Interviewer: What surface does the binder cover on this target, an SRPBCC family protein from Rhodospirillales?

Designer: A helical stretch near the C-terminus and the loops beside it. All structures and binding changes here are computed, not measured.

Interviewer: The target sequence is: MTISVDIHRDKREVIAAAYDRVSGLMDDLPATLAHFPSLETLAPLGDERYHWKLSPLGPITHRVRIDFATAFKVERHKGHLSFEPVKGVGSAAIGGRILLQPLDGERTQLQMTIKGTVHVPLSFLLKPLAAPIVAREFNGLVDGFVANLQRAHL

The starting minibinder, 63 residues long, is: MSEQERKVFRKLLRLRRSGGNFKAFIPLFSRFVKIIDDADGDSDETIEEIEELLDDVDEVLDS

Modelled complex:
């Protein structure tokens, strides 16, 4: 018995590093994705697809384990990184994009959209109570990812 | 769900909507989930647990 919780996070942040340096994050996806908090394993599936396994999450779930797979597409010349869920894998379907734009010679703007659905082993009756908790936990992971990227460029 | 369980559910929704007390909401919600997942909702222990939870939720709502 599971509930389906929609998630959506938009971030717009400045990284205190030149575009040429920050855009390097698109050249090594495993190294970049390793900044995601609570990432236990990241396994390549081929064709720019990765399986994510997160450490158990959530005070409400007492250690709900979330795993999912994403298929990435890098448009290096545009500073665009996008990803879509790999269907039928795991307990979540997560997609989104990262856009990098130079602000000046010393700063880069990062825009990030992540959205998807997380399945949690709770009764449907509990969905109205659980949904904001799941969203808060997921948004915290996204915020931590961006913060770790910012820190890595200092 | 019993009438007492429905009362707790409605009050937890109210606490969640209040916005400023999310840290207090989480442990109360976790206790509620445990009670709901208990297969013996008619035991004296379960009835006492839901009544205690109701009192605790009321205290947070009133604070």
């Amino acid at each position: 018995m599971t509930i389906s919780v929609d998630i959506h996070r938009d971030k717009r942040e400045v990284i205190a590093a030149a575009y040429d340096r920050v855009s390097g994050l698109m050249d090594d996806l495993p190294a970049t994705l390793a900044h995601f908090p609570s990432l236990e394993t990241l396994a390549p599936l081929g064709d720019e697809r990765y399986h994510w396994k997160l450490s158990p999450l959530g005070p409400i779930t007492h250690r709900v384990r979330i795993d999912f797979a994403t298929a990435f597409k890098v448009e290096r010349h545009k500073g665009h990184l996008s990803f879509e869920p790999v269907k039928g894998v795991g307990s979540a379907a997560i997609g989104g994009r990262i856009l990098l734009q130079p602000l000046d010679g010393e700063r880069t703007q990062l825009q990030m959209t992540i959205k998807g659905t997380v399945h949690v082993p709770l009764s449907f009756l509990l969905k109205p109570l659980a949904a904001p908790i799941v969203a808060r936990e997921f948004n915290g992971l996204v915020d931590g990812f961006v913060a770790n990227l910012q820190r890595a460029h200092l | 769900m019993s009438e007492q369980e429905r009362k707790v559910f409605r009050k937890l929704l109210r606490l969640r909507r209040s916005g400023g007390n999310f840290k207090a909401f989480i442990p109360l919600f976790s206790r509620f989930v445990k009670i709901i997942d208990d297969a013996d909702g008619d035991s004296d222990e379960t009835i006492e647990e839901i009544e205690e939870l109701l009192d605790d939720v009321d205290e947070v709502l009133d604070s």

Edits are to the binder, and each step is compared with the incumbent, the best design so far. What about Leu12 to Arg and Leu13 to Ile in helix 1, with Phe22 to Pro and Ser30 to Pro in helix 2?

Designer: That ranks worse. Neither it nor the start has a reliable pose, so contacts explain nothing, though proline can disrupt helices. The start remains the incumbent.

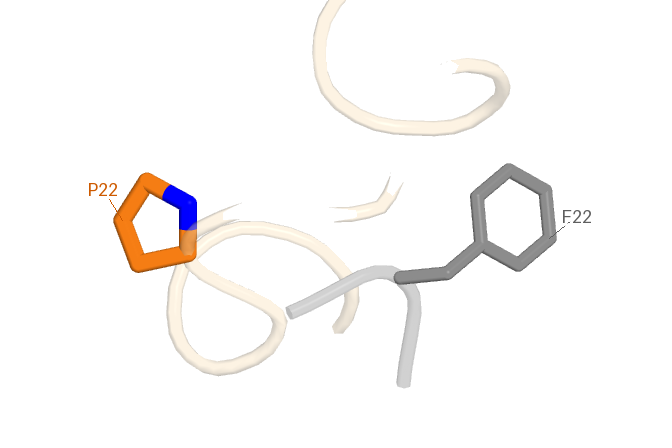
Phe22 to Pro, with the old binder overlaid on the new pose; close-ups show old side chains gray, new ones orange and target residues blue, though none is near enough here. These views use one predicted model apiece and draw its polar contacts as dashes; a bond that most other predictions lack is treated as absent in the text.

Interviewer: And Phe25 to Tyr, in helix 2?

Designer: It ranks better and is kept. A credible pose appears, with Tyr25 lying against the target's Leu129 and Ile133 and hydrogen bonding to the Leu129 backbone. The added hydroxyl plausibly anchors the ring on this greasy surface.

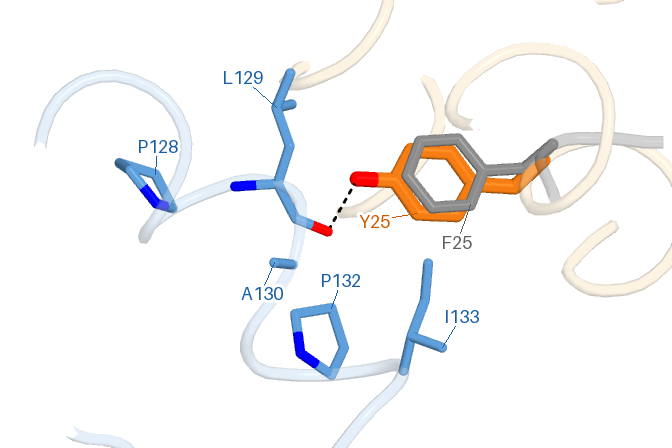
Phe25 to Tyr, near target Leu129, Ala130 and Ile133.

Interviewer: What does Phe22 to Val do?

Designer: It is expected to hurt, and is dropped. Phe22 covers the target's Pro132, Ile133 and Arg136, whereas with valine the pose becomes uncertain. A short, branched side chain probably cannot span that patch.

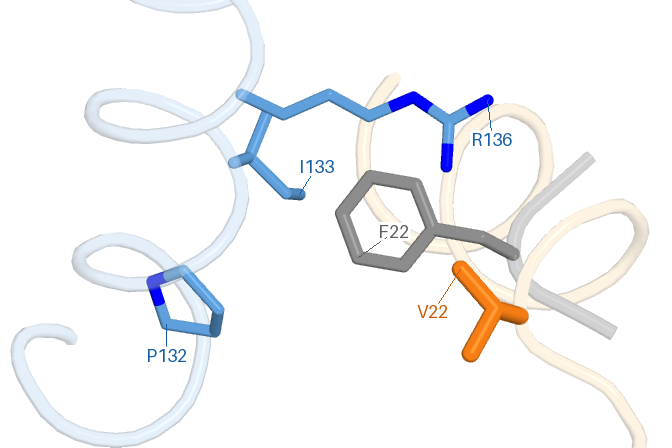
Phe22 to Val, beside target Pro132, Ile133 and Arg136.

Interviewer: How about Val33 to Ala, further along helix 2?

Designer: This one ranks better and becomes the incumbent. Val33 meets the target's His62 and Leu126; alanine keeps only His62, and the binder's Leu13 loses target Pro128. Lost contacts don't explain a gain, but alanine favors helices and may fit more easily.

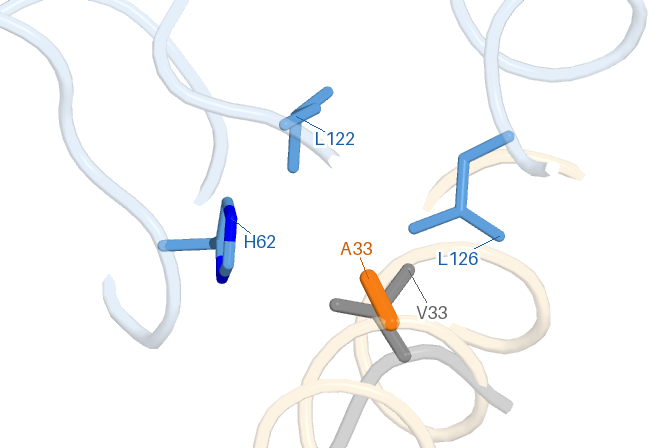
Val33 to Ala, with target His62, Leu122 and Leu126.

Interviewer: Suppose Leu13 to Ile comes with Phe32 to Tyr.

Designer: The pair ranks far worse and is discarded. Leu13 rests on the target's Leu129, and Phe32 on Leu126 and Leu129; afterwards no dependable pose remains. A hydroxyl among leucines could be costly, as could branching near the helix backbone, but the effects can't be separated.

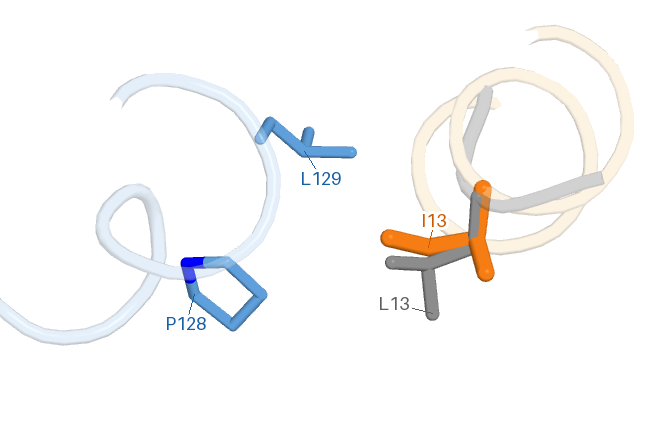
Leu13 to Ile, overlaid on the earlier pose, near target Pro128 and Leu129.

Interviewer: What follows from Phe22 to Arg with Phe29 to Gln?

Designer: A worse ranking, so the incumbent stays. The binder sits differently, and Arg22 finds no stable contact. Phe29 lies among the target's Leu126, Leu129, Ala130 and Ile133, while Gln29 meets Pro128 and Leu129. Polar replacements presumably suit this mostly nonpolar face poorly.

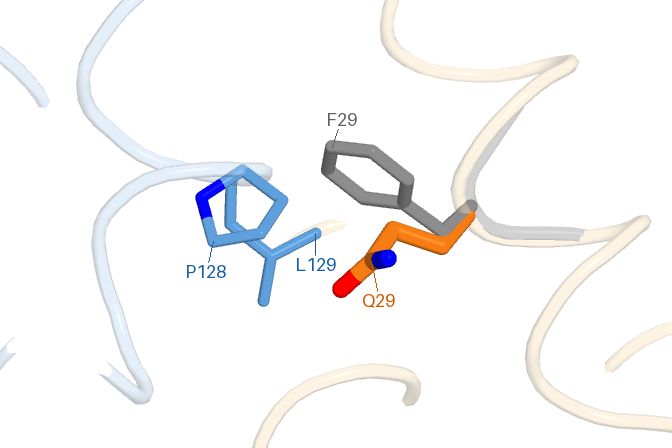
Phe29 to Gln, with the old binder overlaid on the new pose, near target Pro128 and Leu129.

Interviewer: Take Arg16 to His, in helix 1.

Designer: It ranks worse and isn't kept. Both side chains touch the target's Pro132, but only arginine hydrogen bonds to the Pro128 backbone. Histidine is probably too short to reach.

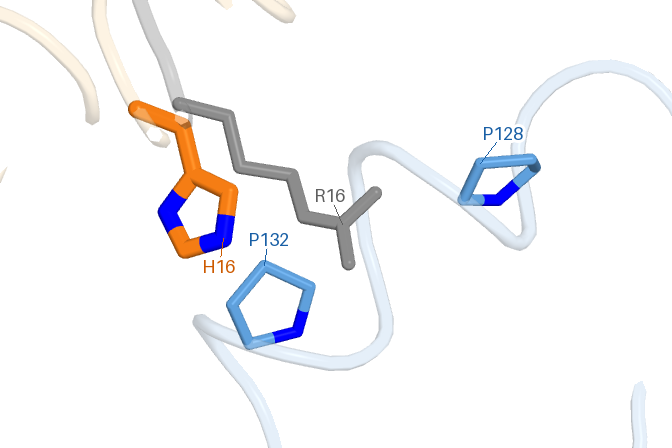
Arg16 to His, beside target Pro128 and Pro132.

Interviewer: And Leu13 to Lys by itself?

Designer: The ranking is about level, so the incumbent holds. Lysine leans on the target's Leu129 as leucine does, probably using its hydrocarbon stem while its charge stays in water.

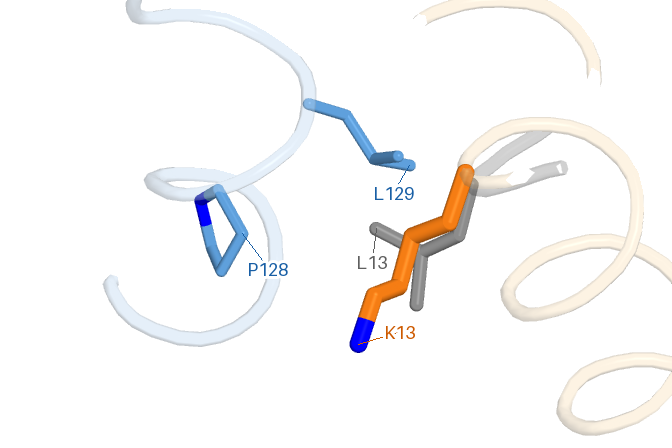
Leu13 to Lys, near target Pro128 and Leu129.

Interviewer: How do Phe22 to Tyr and Phe29 to His fare?

Designer: Far worse, and neither is carried forward. The phenylalanines together cover the target helix from Leu126 to Arg136, and without them the binder has no clear placement. Histidine may be too polar for the hydrophobic site around position 29, though this step doesn't isolate it.

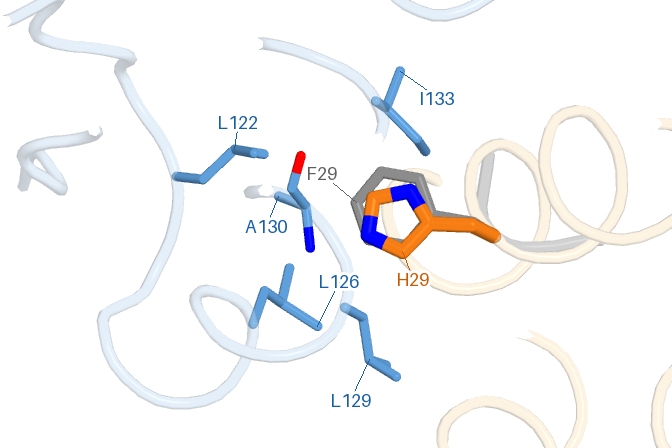
Phe29 to His, overlaid on the earlier pose, among target Leu126, Leu129, Ala130 and Ile133.

Interviewer: Consider Met1 to Leu at the N-terminus, with Leu12 to His, Arg16 to Ala and Ile36 to Tyr.

Designer: The set is expected to hurt badly and is rejected. In the incumbent, Met1 grazes the target's Leu125, Leu12 meets Leu129, Arg16 bonds to Pro128 and Ile36 meets Leu126. The variant has no trustworthy pose, and no single edit can be blamed.

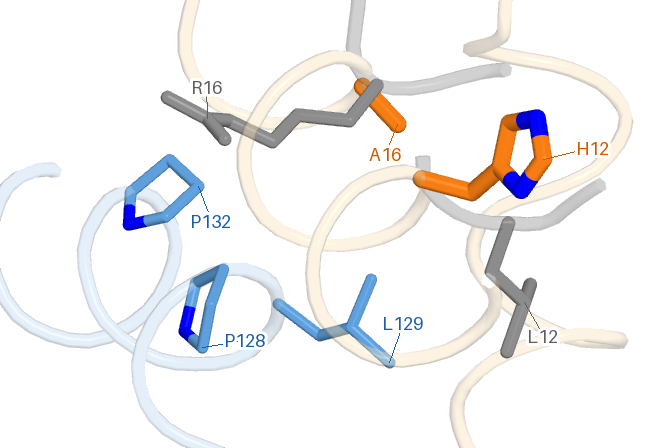
Arg16 to Ala and Leu12 to His, overlaid on the earlier pose, near target Pro128, Leu129 and Pro132.

Interviewer: What about Phe32 to Met?

Designer: Methionine ranks worse, so phenylalanine stays. The ring presses on the target's Leu126 and Leu129, while methionine only brushes Leu126. Being hydrophobic is apparently not enough; the ring's breadth seems to matter.

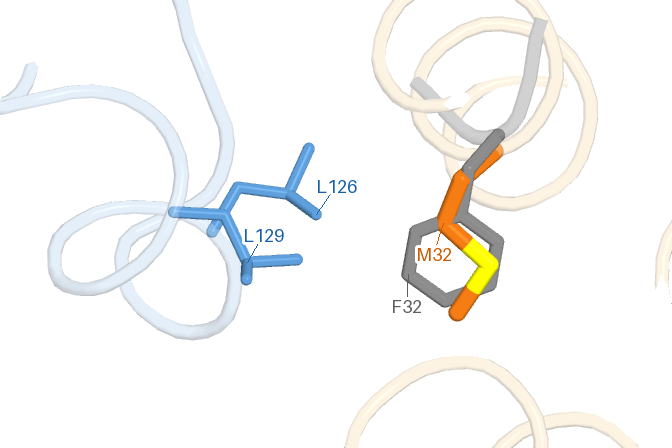
Phe32 to Met, beside target Leu126 and Leu129.

Interviewer: And Ser30 to Pro alone?

Designer: It ranks far worse and is set aside. Ser30 sits against the target's loop residue Pro59; with proline, the pose is no longer reliable. Lacking a backbone NH, proline likely distorts helix 2 amid its contacting residues.

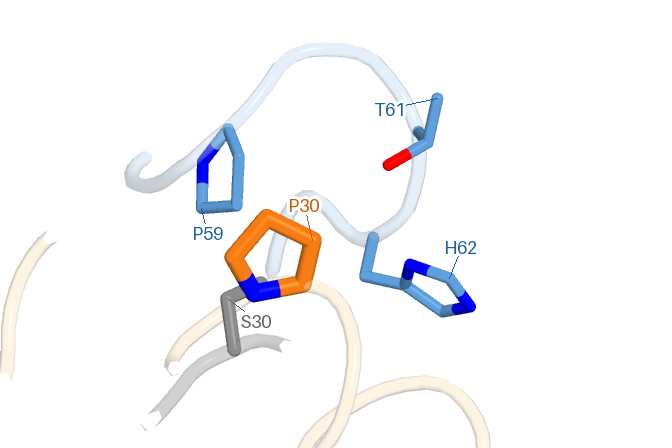
Ser30 to Pro, near target Pro59, Thr61 and His62.

Interviewer: Where does Ile36 to Leu land?

Designer: It ranks worse, leaving isoleucine in place. Both isomers contact the target's Leu126, and the binder's Asp37 even gains a hydrogen bond to target His62. The contacts don't account for this result.

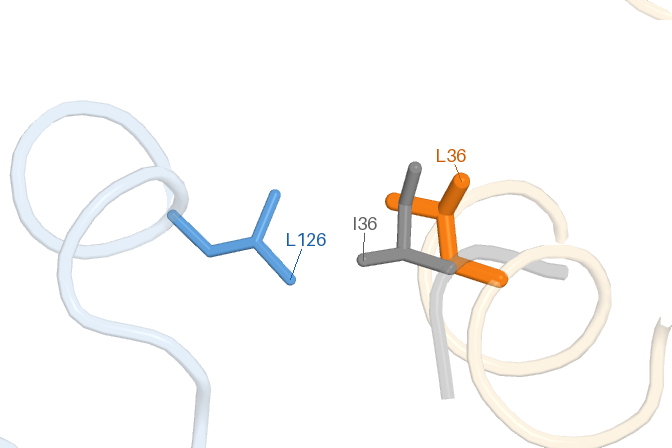
Ile36 to Leu, beside target Leu126.

Interviewer: What does Phe22 to Tyr do on its own?

Designer: It is expected to hurt, so it isn't adopted. Tyrosine retains the target's Arg136 but loses Pro132 and Ile133, and the binder's Ser30 leaves target Pro59. In this setting, the hydroxyl may shift the ring off its nonpolar partners.

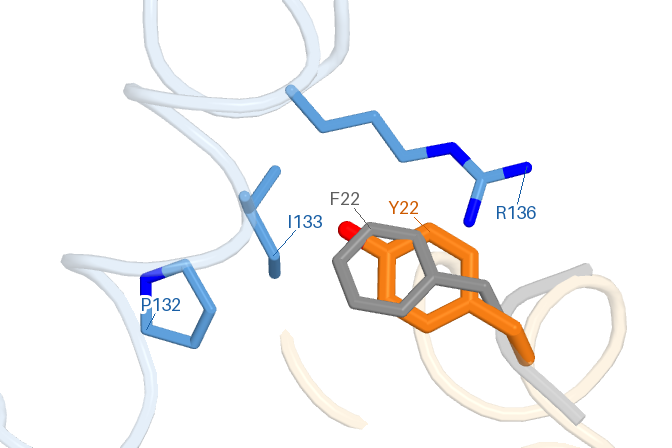
Phe22 to Tyr, with target Pro132, Ile133 and Arg136.

Interviewer: Now combine Arg16 to His, Phe22 to Tyr, Ser30 to Gly and Lys34 to Thr.

Designer: Together they rank better, and all are kept. His16 again holds only the target's Pro132, but Tyr22 now reaches Ile133 as well as Arg136. Gly30 trades the Pro59 contact for a backbone hydrogen bond to Thr61, and Thr34 skims Thr61 and His62, where lysine had no lasting contact. Elsewhere, the binder's Leu13 regains target Pro128, Phe29 adds Pro59 and Asp37 bonds to His62.

Interviewer: Yet His16 and Tyr22 each rank worse alone.

Designer: So context matters. Smaller residues at 30 and 34 may let helix 2 settle against the target loop, but no edit can take sole credit.

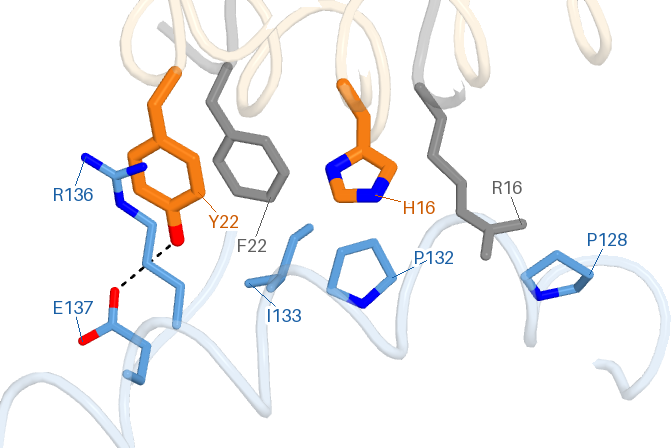
Phe22 to Tyr and Arg16 to His, near target Pro128, Pro132, Ile133, Arg136 and Glu137.

Interviewer: How about Leu13 to Lys with Ile26 to Val, in helix 2?

Designer: The pair is expected to help and becomes the incumbent. Lys13 keeps the target's Leu129 but gives up Pro128. Val26 retains isoleucine's contacts with Pro59 and Ile133 and adds Gly58. Lys13 alone made little difference, which suggests a closer fit from valine, although that comparison involves an earlier incumbent.

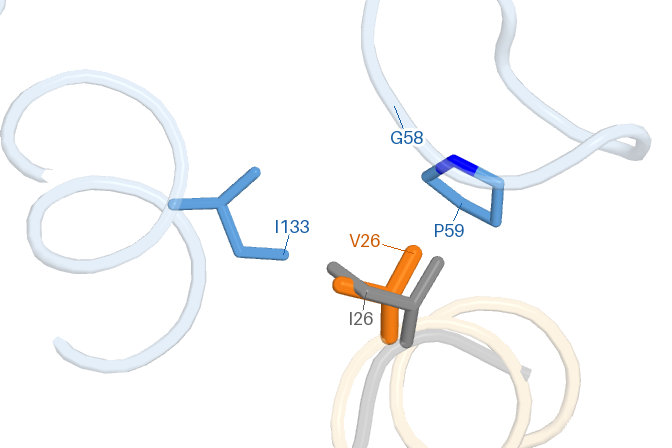
Ile26 to Val, among target Gly58, Pro59 and Ile133.

Interviewer: And Met1 to Gln, Phe9 to Tyr, Leu12 to Gln and Phe32 to Tyr?

Designer: They rank far worse and are dropped. Met1 has no persistent contact, but Phe9, Leu12 and Phe32 all surround the target's Leu129, with Phe9 also on Pro128 and Phe32 on Leu126. No convincing pose survives, perhaps because polar groups intrude on that hydrophobic cluster.

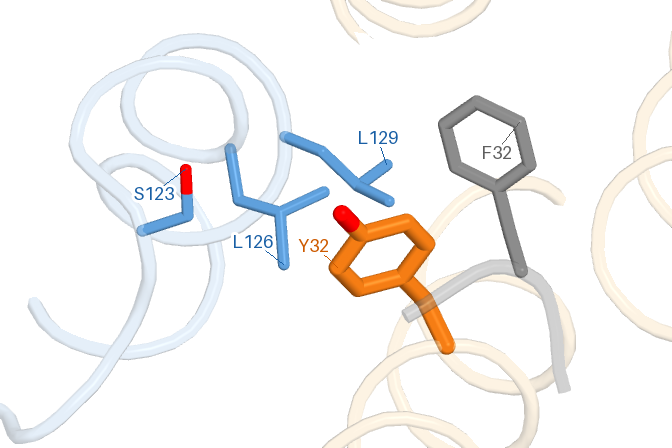
Phe32 to Tyr, near target Ser123, Leu126 and Leu129.

Interviewer: Which design comes out best overall?

Designer: The one carrying Lys13, His16, Tyr22, Tyr25, Val26, Gly30, Ala33 and Thr34. It ranks far better than the start and has a confidently predicted interface, where Tyr22 also hydrogen bonds to the target's Glu137.

Its sequence is: MSEQERKVFRKLKRLHRSGGNYKAYVPLFGRFATIIDDADGDSDETIEEIEELLDDVDEVLDS

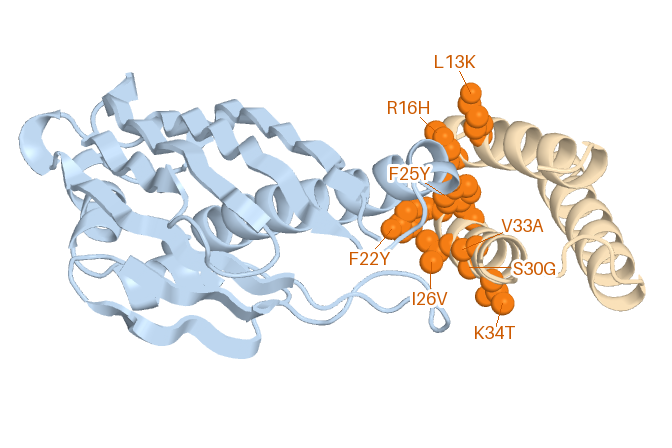
The final complex, target pale blue and binder pale orange, with side chains that differ from the start as orange spheres.

Interviewer: So what does this target want from a binder?

Designer: The predictions favor hydrophobic cover for the target's Leu126, Leu129 and Ile133, centered on the binder's Phe29 and Phe32 and flanked by Phe9, Leu12 and Ile36. Tyr25 adds a ring that can hydrogen bond to the target backbone. Facing the target loop from Gly58 to His62, they favor small residues, Val26, Gly30 and Ala33, with Asp37 as a partner for His62.

At the edges, binder position 13 accepts lysine and position 22 suits an aromatic ring. Arg16 and Phe22 are preferred unless their replacements arrive with Gly30 and Thr34. The predictions argue against proline at 30, valine at 22, methionine at 32 and leucine at 36. Polar groups at 12, 29 and 32 also look unfavorable, though those appear only in combined edits.